Client: The target is a bacterial nucleotidyltransferase domain-containing protein: MDKKQALKKAQQYANLIKDKLKPEKVILYGSYAKGTWDENSDIDIAIIVDKIDDLLTSEALLYKLRRGIDDRIEPVLFERNNNRSGFLDEILKHGQVIYNISDSIL

The starting minibinder is: MTPEEMIERGYREIQEKRPDDLEAIRRRKGEFSKLDVKDLIDMVIRRYFKAEGIKNYLPVAPVTEELLFNYIQ

Folding the sequences together gives this model.
Amino acid sequence: MDKKQALKKAQQYANLIKDKLKPEKVILYGSYAKGTWDENSDIDIAIIVDKIDDLLTSEALLYKLRRGIDDRIEPVLFERNNNRSGFLDEILKHGQVIYNISDSIL
Amino acid sequence: MTPEEMIERGYREIQEKRPDDLEAIRRRKGEFSKLDVKDLIDMVIRRYFKAEGIKNYLPVAPVTEELLFNYIQ
């Protein structure tokens, strides 16, 4: 799958999750964001929320919602203020933002 | 290695090395459908293989939820 197709799938996924989880941002990261993708690459998607009320239920929902789109989607849920490993900083710096609630409000 | 053998290996290694990763799913499995539980266990196993540097983890086989049901009783 090329980057244009992966971005379309990621956008479809972001549209499904925005009303169910109220994310602040949805970010495409990993090989598609870096340009190092191949035919078998996962579509790595970071979902940033203010607070995770129930992680297990949220993760089950995220995997359930990908079933209608593409099972190469790999969602990872983040709290905005929880950056224990620096991984979220790297995603924010080098990822491609595909949804931002600030843009929807403005 | 077959997808079933990868899942069995992953489950066994996680249970030994990182049992807390599966414990939340095992404790709460009655709250979810069998398919949802399969997705959650597959998520944990996939993340484990990724962290261990194992490339190209493949999707689980069609009978995986029955196999996982037998392992998480």
């Amino acid at each position: 799958m090329d980057k244009k197709q992966a971005l379309k799938k990621a956008q479809q996924y972001a549209n499904l999750i925005k009303d169910k989880l109220k994310p602040e941002k949805v970010i495409l990261y990993g090989s598609y964001a870096k340009g190092t993708w191949d035919e078998n690459s996962d579509i790595d998607i970071a979902i940033i929320v203010d607070k995770i009320d129930d992680l297990l239920t949220s993760e089950a929902l995220l995997y359930k919602l990908r079933r209608g789109i593409d099972d190469r989607i790999e969602p990872v849920l983040f709290e905005r203020n929880n950056n224990r490993s620096g991984f979220l900083d790297e995603i924010l710096k080098h990822g491609q933002v595909i949804y931002n609630i600030s843009d929807s409000i403005l | 290695m077959t997808p079933e053998e990868m899942i069995e290996r992953g489950y066994r290694e996680i249970q030994e090395k990182r049992p807390d990763d599966l414990e939340a799913i095992r404790r709460r499995k009655g709250e979810f459908s069998k398919l949802d539980v399969k997705d959650l266990i597959d998520m944990v196993i996939r993340r484990y293989f990724k962290a261990e540097g194992i490339k190209n983890y493949l999707p689980v086989a069609p009978v995986t939820e029955e196999l996982l049901f037998n392992y998480i009783q």

Consultant: All structures and binding outcomes discussed here are computed predictions, not laboratory measurements.

Client: Is the interaction with the target likely to be reinforced by the binder mutations Met6Glu + Leu35Gln + Pro59Ser?

Consultant: Yes, likely reinforced, so this mutant becomes the parent, the design that subsequent mutations build on. The contacts don't explain the gain. Binder positions 6 and 59 make no lasting contact, and Gln35, in helix 3, rests against target Arg67 as leucine does. Binder Asp36 even loses its salt bridge to that arginine.

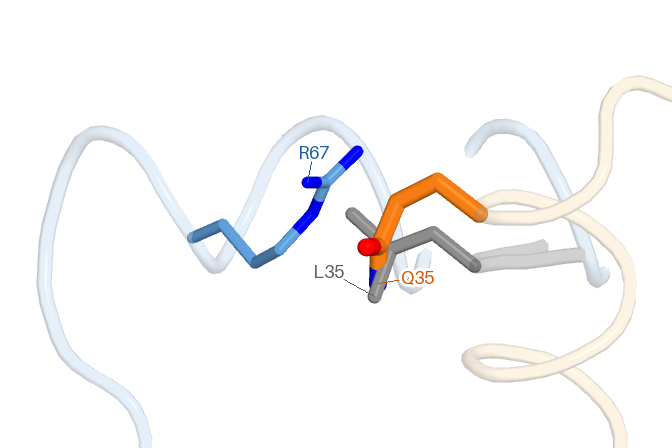
Leu35Gln beside target Arg67, with the old side chain gray, the new one orange and the target blue. These views use one predicted model apiece and draw its polar contacts as dashes; the text follows the consensus of the predictions, so the two can differ.

Client: Should I expect Met43Leu + Arg46Tyr + Tyr57His to boost binding?

Consultant: No, expect a decline. Binder Leu43 keeps methionine's packing against target Glu59 and Tyr63. But Tyr46, though it touches target Glu74, loses arginine's salt bridge there and its hydrogen bond to the target's Asp71 backbone. The binder's loop residue 57 stops hydrogen bonding to target Asp42, and its Lys50 lets go of target Asp44. These polar losses probably explain the drop.

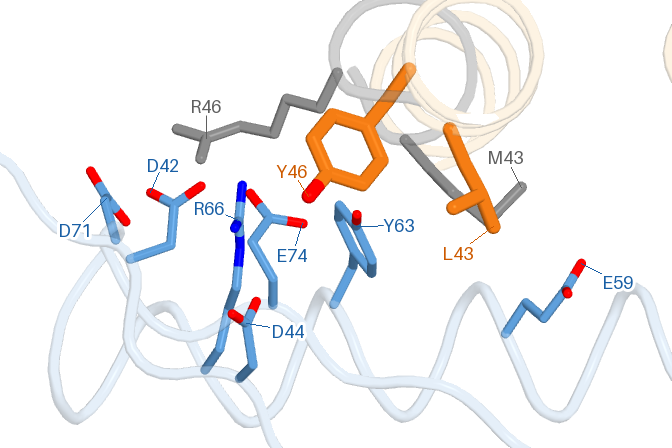
Arg46Tyr and Met43Leu, with target residues including Glu59, Tyr63, Asp71 and Glu74.

Client: How would you classify the effect of Ile25Met + Asp39Ile + Leu40Val on affinity: enhancing, neutral or detrimental?

Consultant: Strongly detrimental in the prediction, with no reliable bound arrangement. In the parent, Asp39 pairs with target Arg67, Leu40 nestles against target Leu56, Glu59 and Ala60, and Ile25 only grazes target Leu56. Isoleucine cannot form a salt bridge and valine has less reach than leucine, so either helix 3 change could contribute.

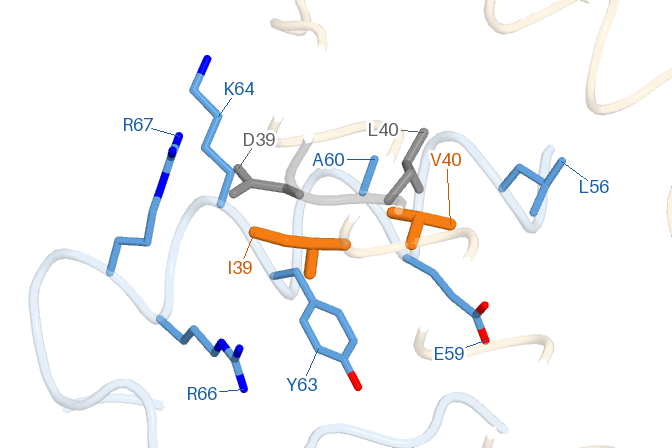
Leu40Val and Asp39Ile, with target residues including Leu56, Glu59, Ala60 and Arg67.

Client: Quick question: does Ala24Lys + Ile25Val + Arg46Ile make it bind better?

Consultant: No, it is predicted to bind worse. Binder positions 24 and 25, in helix 2, skim target Leu56 before and after. The clearer change is at binder position 46, where isoleucine trades arginine's salt bridge, hydrogen bond and packing for a faint contact with target Glu74. That is the likeliest cost, and a regained bridge from binder Asp36 to target Arg67 doesn't offset it.

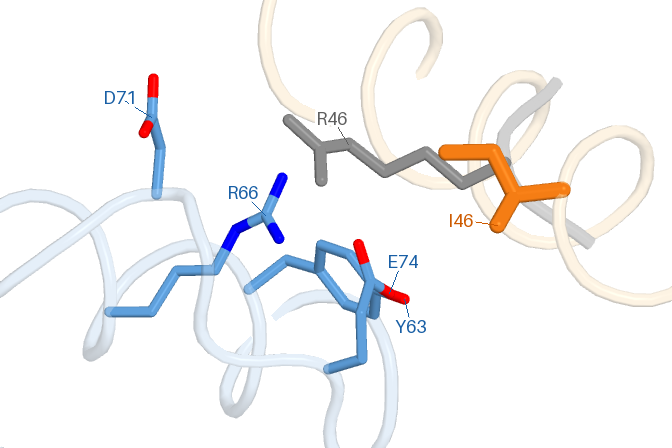
Arg46Ile with target Tyr63, Arg66, Asp71 and Glu74.

Client: Is binding preserved in the Arg28Lys + Leu40Met + Tyr57Gln mutant?

Consultant: No, predicted binding is greatly reduced, and the binder can't be placed with confidence. The parent's Arg28 bridges to target Asp54 and lies against target Leu56, which binder Leu40 also covers, while binder Tyr57 hydrogen bonds to target Asp42. Lysine keeps the charge and methionine stays hydrophobic, but both change shape. Their effects can't be separated from losing the tyrosine.

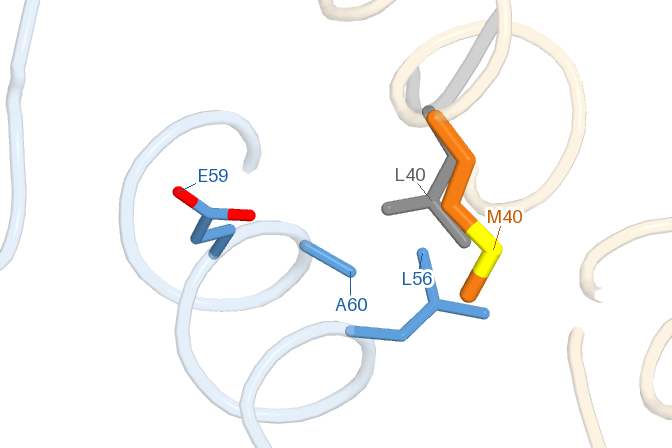
Leu40Met with target Leu56, Glu59 and Ala60.

Client: Is Ile25Val + Phe32Leu + Met43Tyr likely to reinforce the interaction?

Consultant: No, it is likely to undermine it severely, and no convincing complex emerges. The parent's Phe32, in a loop, covers target Leu56, Thr57 and Ala60, and leucine offers less surface for that job. Binder Met43 fits against target Glu59 and Tyr63, where a rigid ring may be harder to accommodate than a flexible chain.

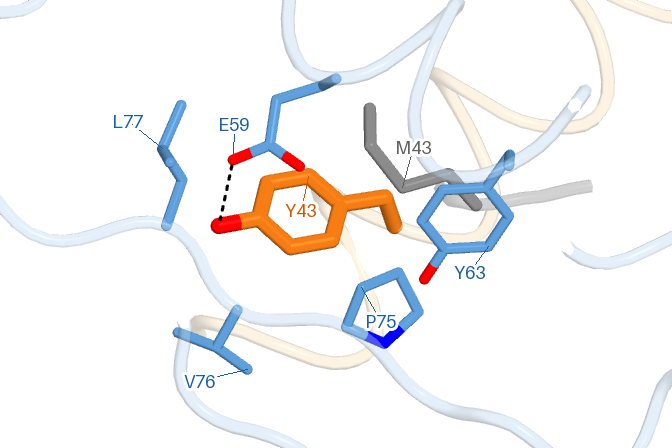
Met43Tyr with target Glu59, Tyr63, Pro75, Val76 and Leu77.

Client: Should I expect a boost from Asp36Tyr + Leu40Val + Lys50Gln?

Consultant: No, expect a steep decline, with no dependable binding position. Glutamine removes the charge that binder Lys50 offers target Asp44, and valine again shortens binder residue 40. The parent's Asp36 only brushes target Lys64, but tyrosine adds considerable bulk there. Any of the three could matter.

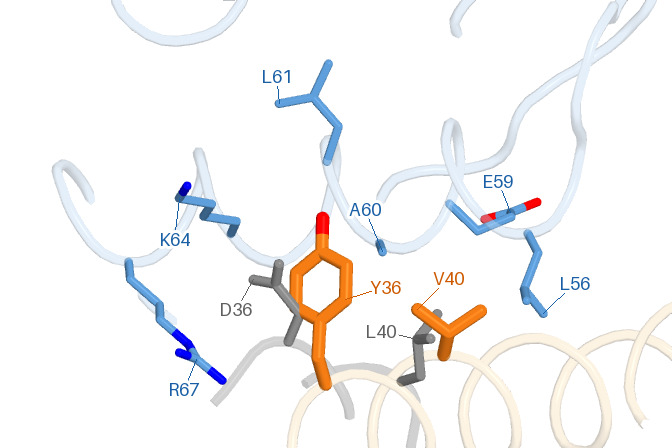
Leu40Val and Asp36Tyr, with target residues including Leu56, Ala60, Lys64 and Arg67.

Client: Is Arg28Lys + Phe32Glu + Leu40Val enhancing, neutral or detrimental for affinity?

Consultant: Highly detrimental, as modelled, leaving the binder's placement uncertain. All three parent residues gather around target Leu56. Glutamate puts a charge where phenylalanine covers a largely nonpolar patch, and the other two mutations reshape the surrounding packing, so this cluster plausibly comes apart.

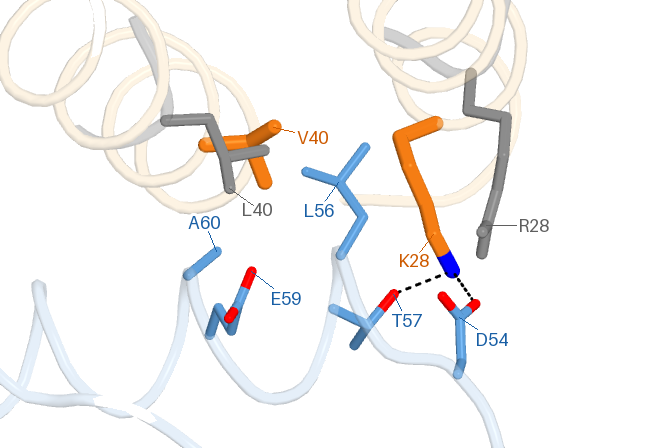
Leu40Val and Arg28Lys with target Asp54, Leu56, Thr57, Glu59 and Ala60.

Client: Does Phe32Ile + Arg46Tyr + Arg47Tyr make it bind the target better?

Consultant: No, predicted binding is far worse, without a trustworthy complex to inspect. In the parent, Arg46 and Arg47 form salt bridges with target Glu74 and Glu59, respectively. Tyrosines supply neither charge, and isoleucine at binder position 32 lacks the broad aromatic face. Both electrostatics and packing probably suffer.

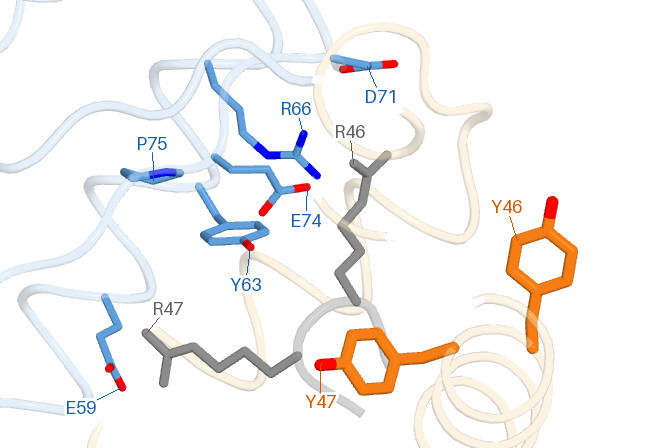
Arg46Tyr and Arg47Tyr laid onto the parent's pose, with target residues including Glu59, Tyr63 and Glu74.

Client: Is binding preserved with Gln15Leu + Asp21Glu + Asp42Glu?

Consultant: Yes, it is predicted to be essentially preserved, and the parent stays as it is. Binder positions 15 and 21 have no persistent target partner. At binder position 42, in helix 3, the longer glutamate keeps the salt bridge to target Arg66, adds one to target Arg67 and leans on target Tyr63. Here, extra contacts bring no clear gain.

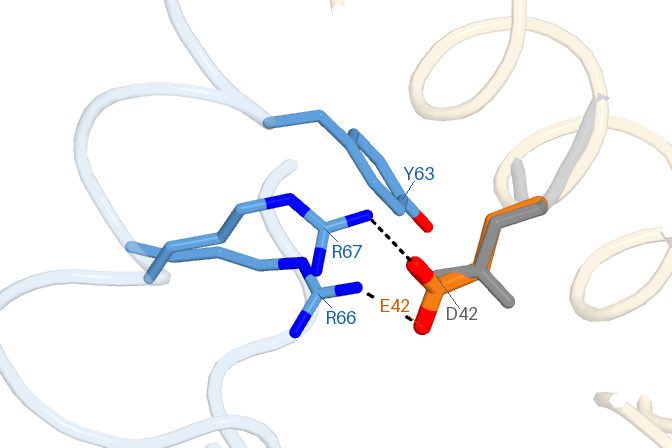
Binder Asp42Glu with target Tyr63, Arg66 and Arg67.

Client: Is the interaction likely to be reinforced by Asp36Asn + Met43Ile + Lys50Asn?

Consultant: No, likely badly undermined, and the binder shifts on the target. Its Asn36 gains packing and a backbone hydrogen bond at target Ala60, and its Ile43 still meets target Glu59 and Tyr63. However, binder residue 50 loses the salt bridge to target Asp44. That loss may release one end of helix 3, though the other mutations could also drive the shift.

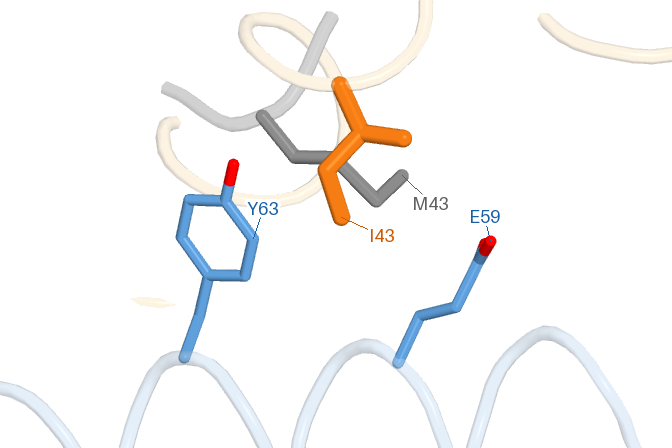
Met43Ile with target Glu59 and Tyr63.

Client: Should I expect Ile25Leu + Gln35Met + Arg47Pro to boost binding?

Consultant: No, expect a large decline, with no well-defined docking. Proline is the main suspect: it removes binder Arg47's salt bridge to target Glu59 and, lacking a backbone amide hydrogen, may distort helix 3. The parent's Ile25 and Gln35 contact target Leu56 and Arg67, the former only lightly, and their part is unresolved.

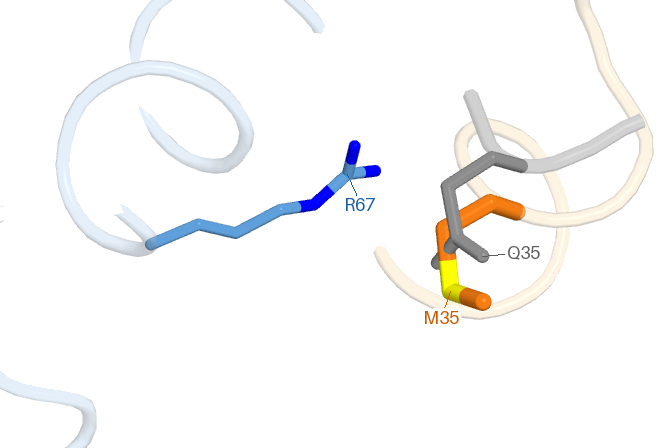
Gln35Met beside target Arg67.

Client: How would you classify Ile25Leu + Leu40Phe + Arg47Ile: enhancing, neutral or detrimental?

Consultant: Very detrimental to predicted affinity, and no credible bound structure results. Binder position 47 again loses the charge that complements target Glu59, while phenylalanine may crowd target Leu56 and Ala60. Smaller, more flexible and larger replacements for binder Leu40 all accompany large losses. That suggests a close fit, although none appears alone.

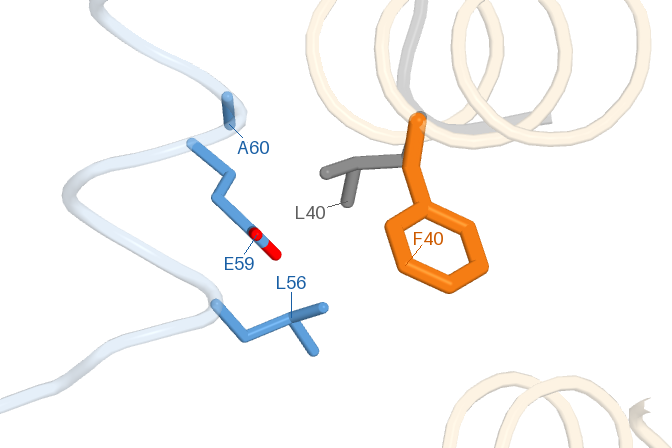
Leu40Phe laid onto the parent's pose, with target Leu56, Glu59 and Ala60.

Client: Quick question: does Asp36Asn + Asp39Phe + Lys50Arg improve binding?

Consultant: No, computed binding is much worse, and the binder's position is unclear. Two acids disappear opposite target Lys64 and Arg67, including binder Asp39, which bridges to the latter. Arginine at binder position 50 could in principle still pair with target Asp44, so the lost negative charge is the simpler, though unproven, explanation.

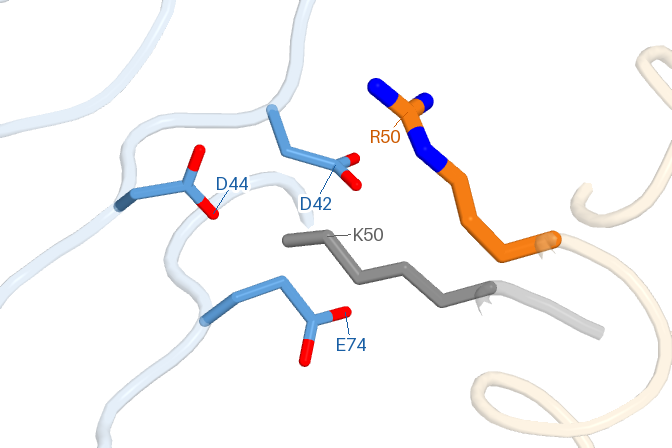
Lys50Arg laid onto the parent's pose, with target Asp42, Asp44 and Glu74.

Client: Is binding preserved in the Gln35Leu + Asp42Glu + Ala61Ile mutant?

Consultant: Preserved and improved in the prediction, making this the new parent. Binder Leu35 still lies against target Arg67, Glu42 keeps the bridge to target Arg66 while reaching target Tyr63, and Ile61 has no stable contact. Elsewhere, salt bridges form from binder Asp36 to target Arg67 and from binder Arg46 to target Asp42, and binder Asn56 hydrogen bonds to target Asn40. Since Asp42Glu also appears in a neutral mutant, it can't take sole credit.

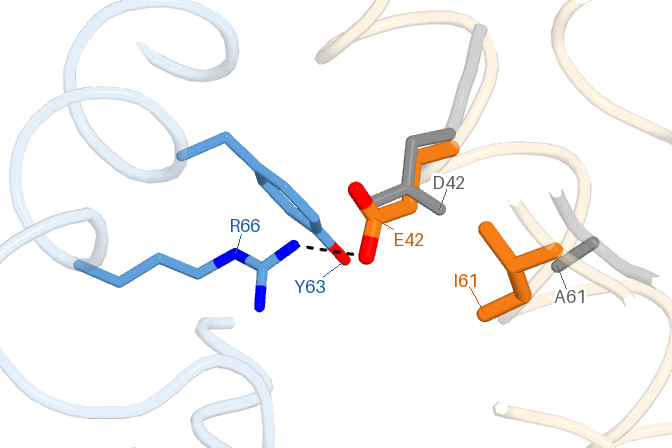
Binder Asp42Glu and Ala61Ile, with target Tyr63 and Arg66.

Client: Is Glu6Met + Ala24Glu + Glu65Arg likely to reinforce the interaction?

Consultant: Yes, reinforcement is likely, and all three mutations pass into the parent. Binder Glu24 settles against target Leu56, which alanine hardly reaches, presumably using the nonpolar stretch of its longer side chain. Binder positions 6 and 65 make no lasting target contact, but indirect effects from them remain possible.

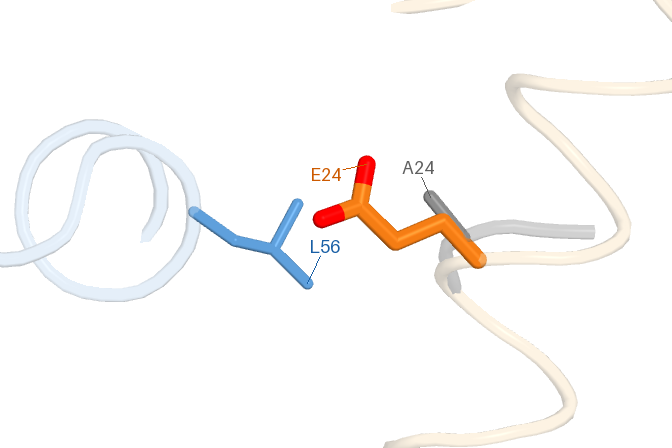
Ala24Glu beside target Leu56.

Client: Should I expect Glu24Tyr + Asp39Trp + Arg46Tyr to boost binding?

Consultant: No, expect a sharp decline, with no reliable complex. The parent's Glu24 rests on target Leu56, its Asp39 pairs with target Arg67, and its Arg46 bridges target Asp42 and Glu74. Aromatic rings can't replace those salt bridges and may also crowd the interface.

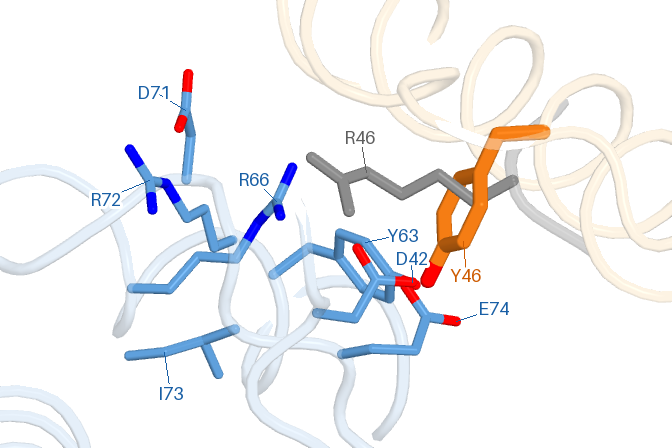
Arg46Tyr laid onto the parent's pose, with target residues including Asp42, Tyr63, Asp71 and Glu74.

Client: Which design is best overall?

Consultant: The current parent, whose complex is confidently modelled and whose predicted binding is far better than the start's. With positions 6 and 35 back to their original residues, its net change is Ala24Glu + Asp42Glu + Pro59Ser + Ala61Ile + Glu65Arg.

Its sequence is: MTPEEMIERGYREIQEKRPDDLEEIRRRKGEFSKLDVKDLIEMVIRRYFKAEGIKNYLSVIPVTRELLFNYIQ

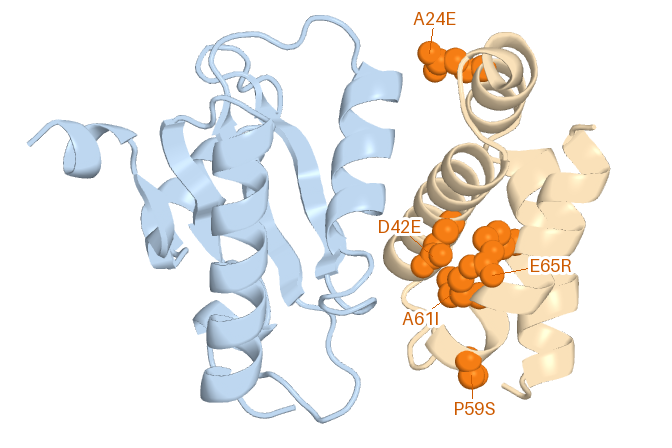
The whole final complex, with the target pale blue, the binder pale orange and side chains that differ from the start as orange spheres.

Client: What does this target want from a binder?

Consultant: The predictions favor close hydrophobic packing flanked by matched charges, mostly along binder helix 3. Binder Phe32 and Leu40 cover the patch around target Leu56 and Ala60, bordered by binder Glu24 and by binder Arg28, which pairs with target Asp54. The binder's flexible Met43 fits against target Glu59 and Tyr63.

Helix 3 is favored with acids at 36, 39 and 42, facing target Lys64, Arg66 and Arg67. Farther along it turns basic: Arg46 for target Asp42 and Glu74, Arg47 for target Glu59, and Lys50 for target Asp44. The binder's Asn56 and Tyr57 add hydrogen bonds to target Asn40 and Asp42.

Because the mutations come in groups, individual preferences are inferences. Still, the predictions argue against neutralizing those charges, swapping them for aromatic rings, reshaping binder residues 32, 40 and 43, or putting proline in helix 3. They favor keeping that core intact, with room for longer side chains at binder positions 24 and 42.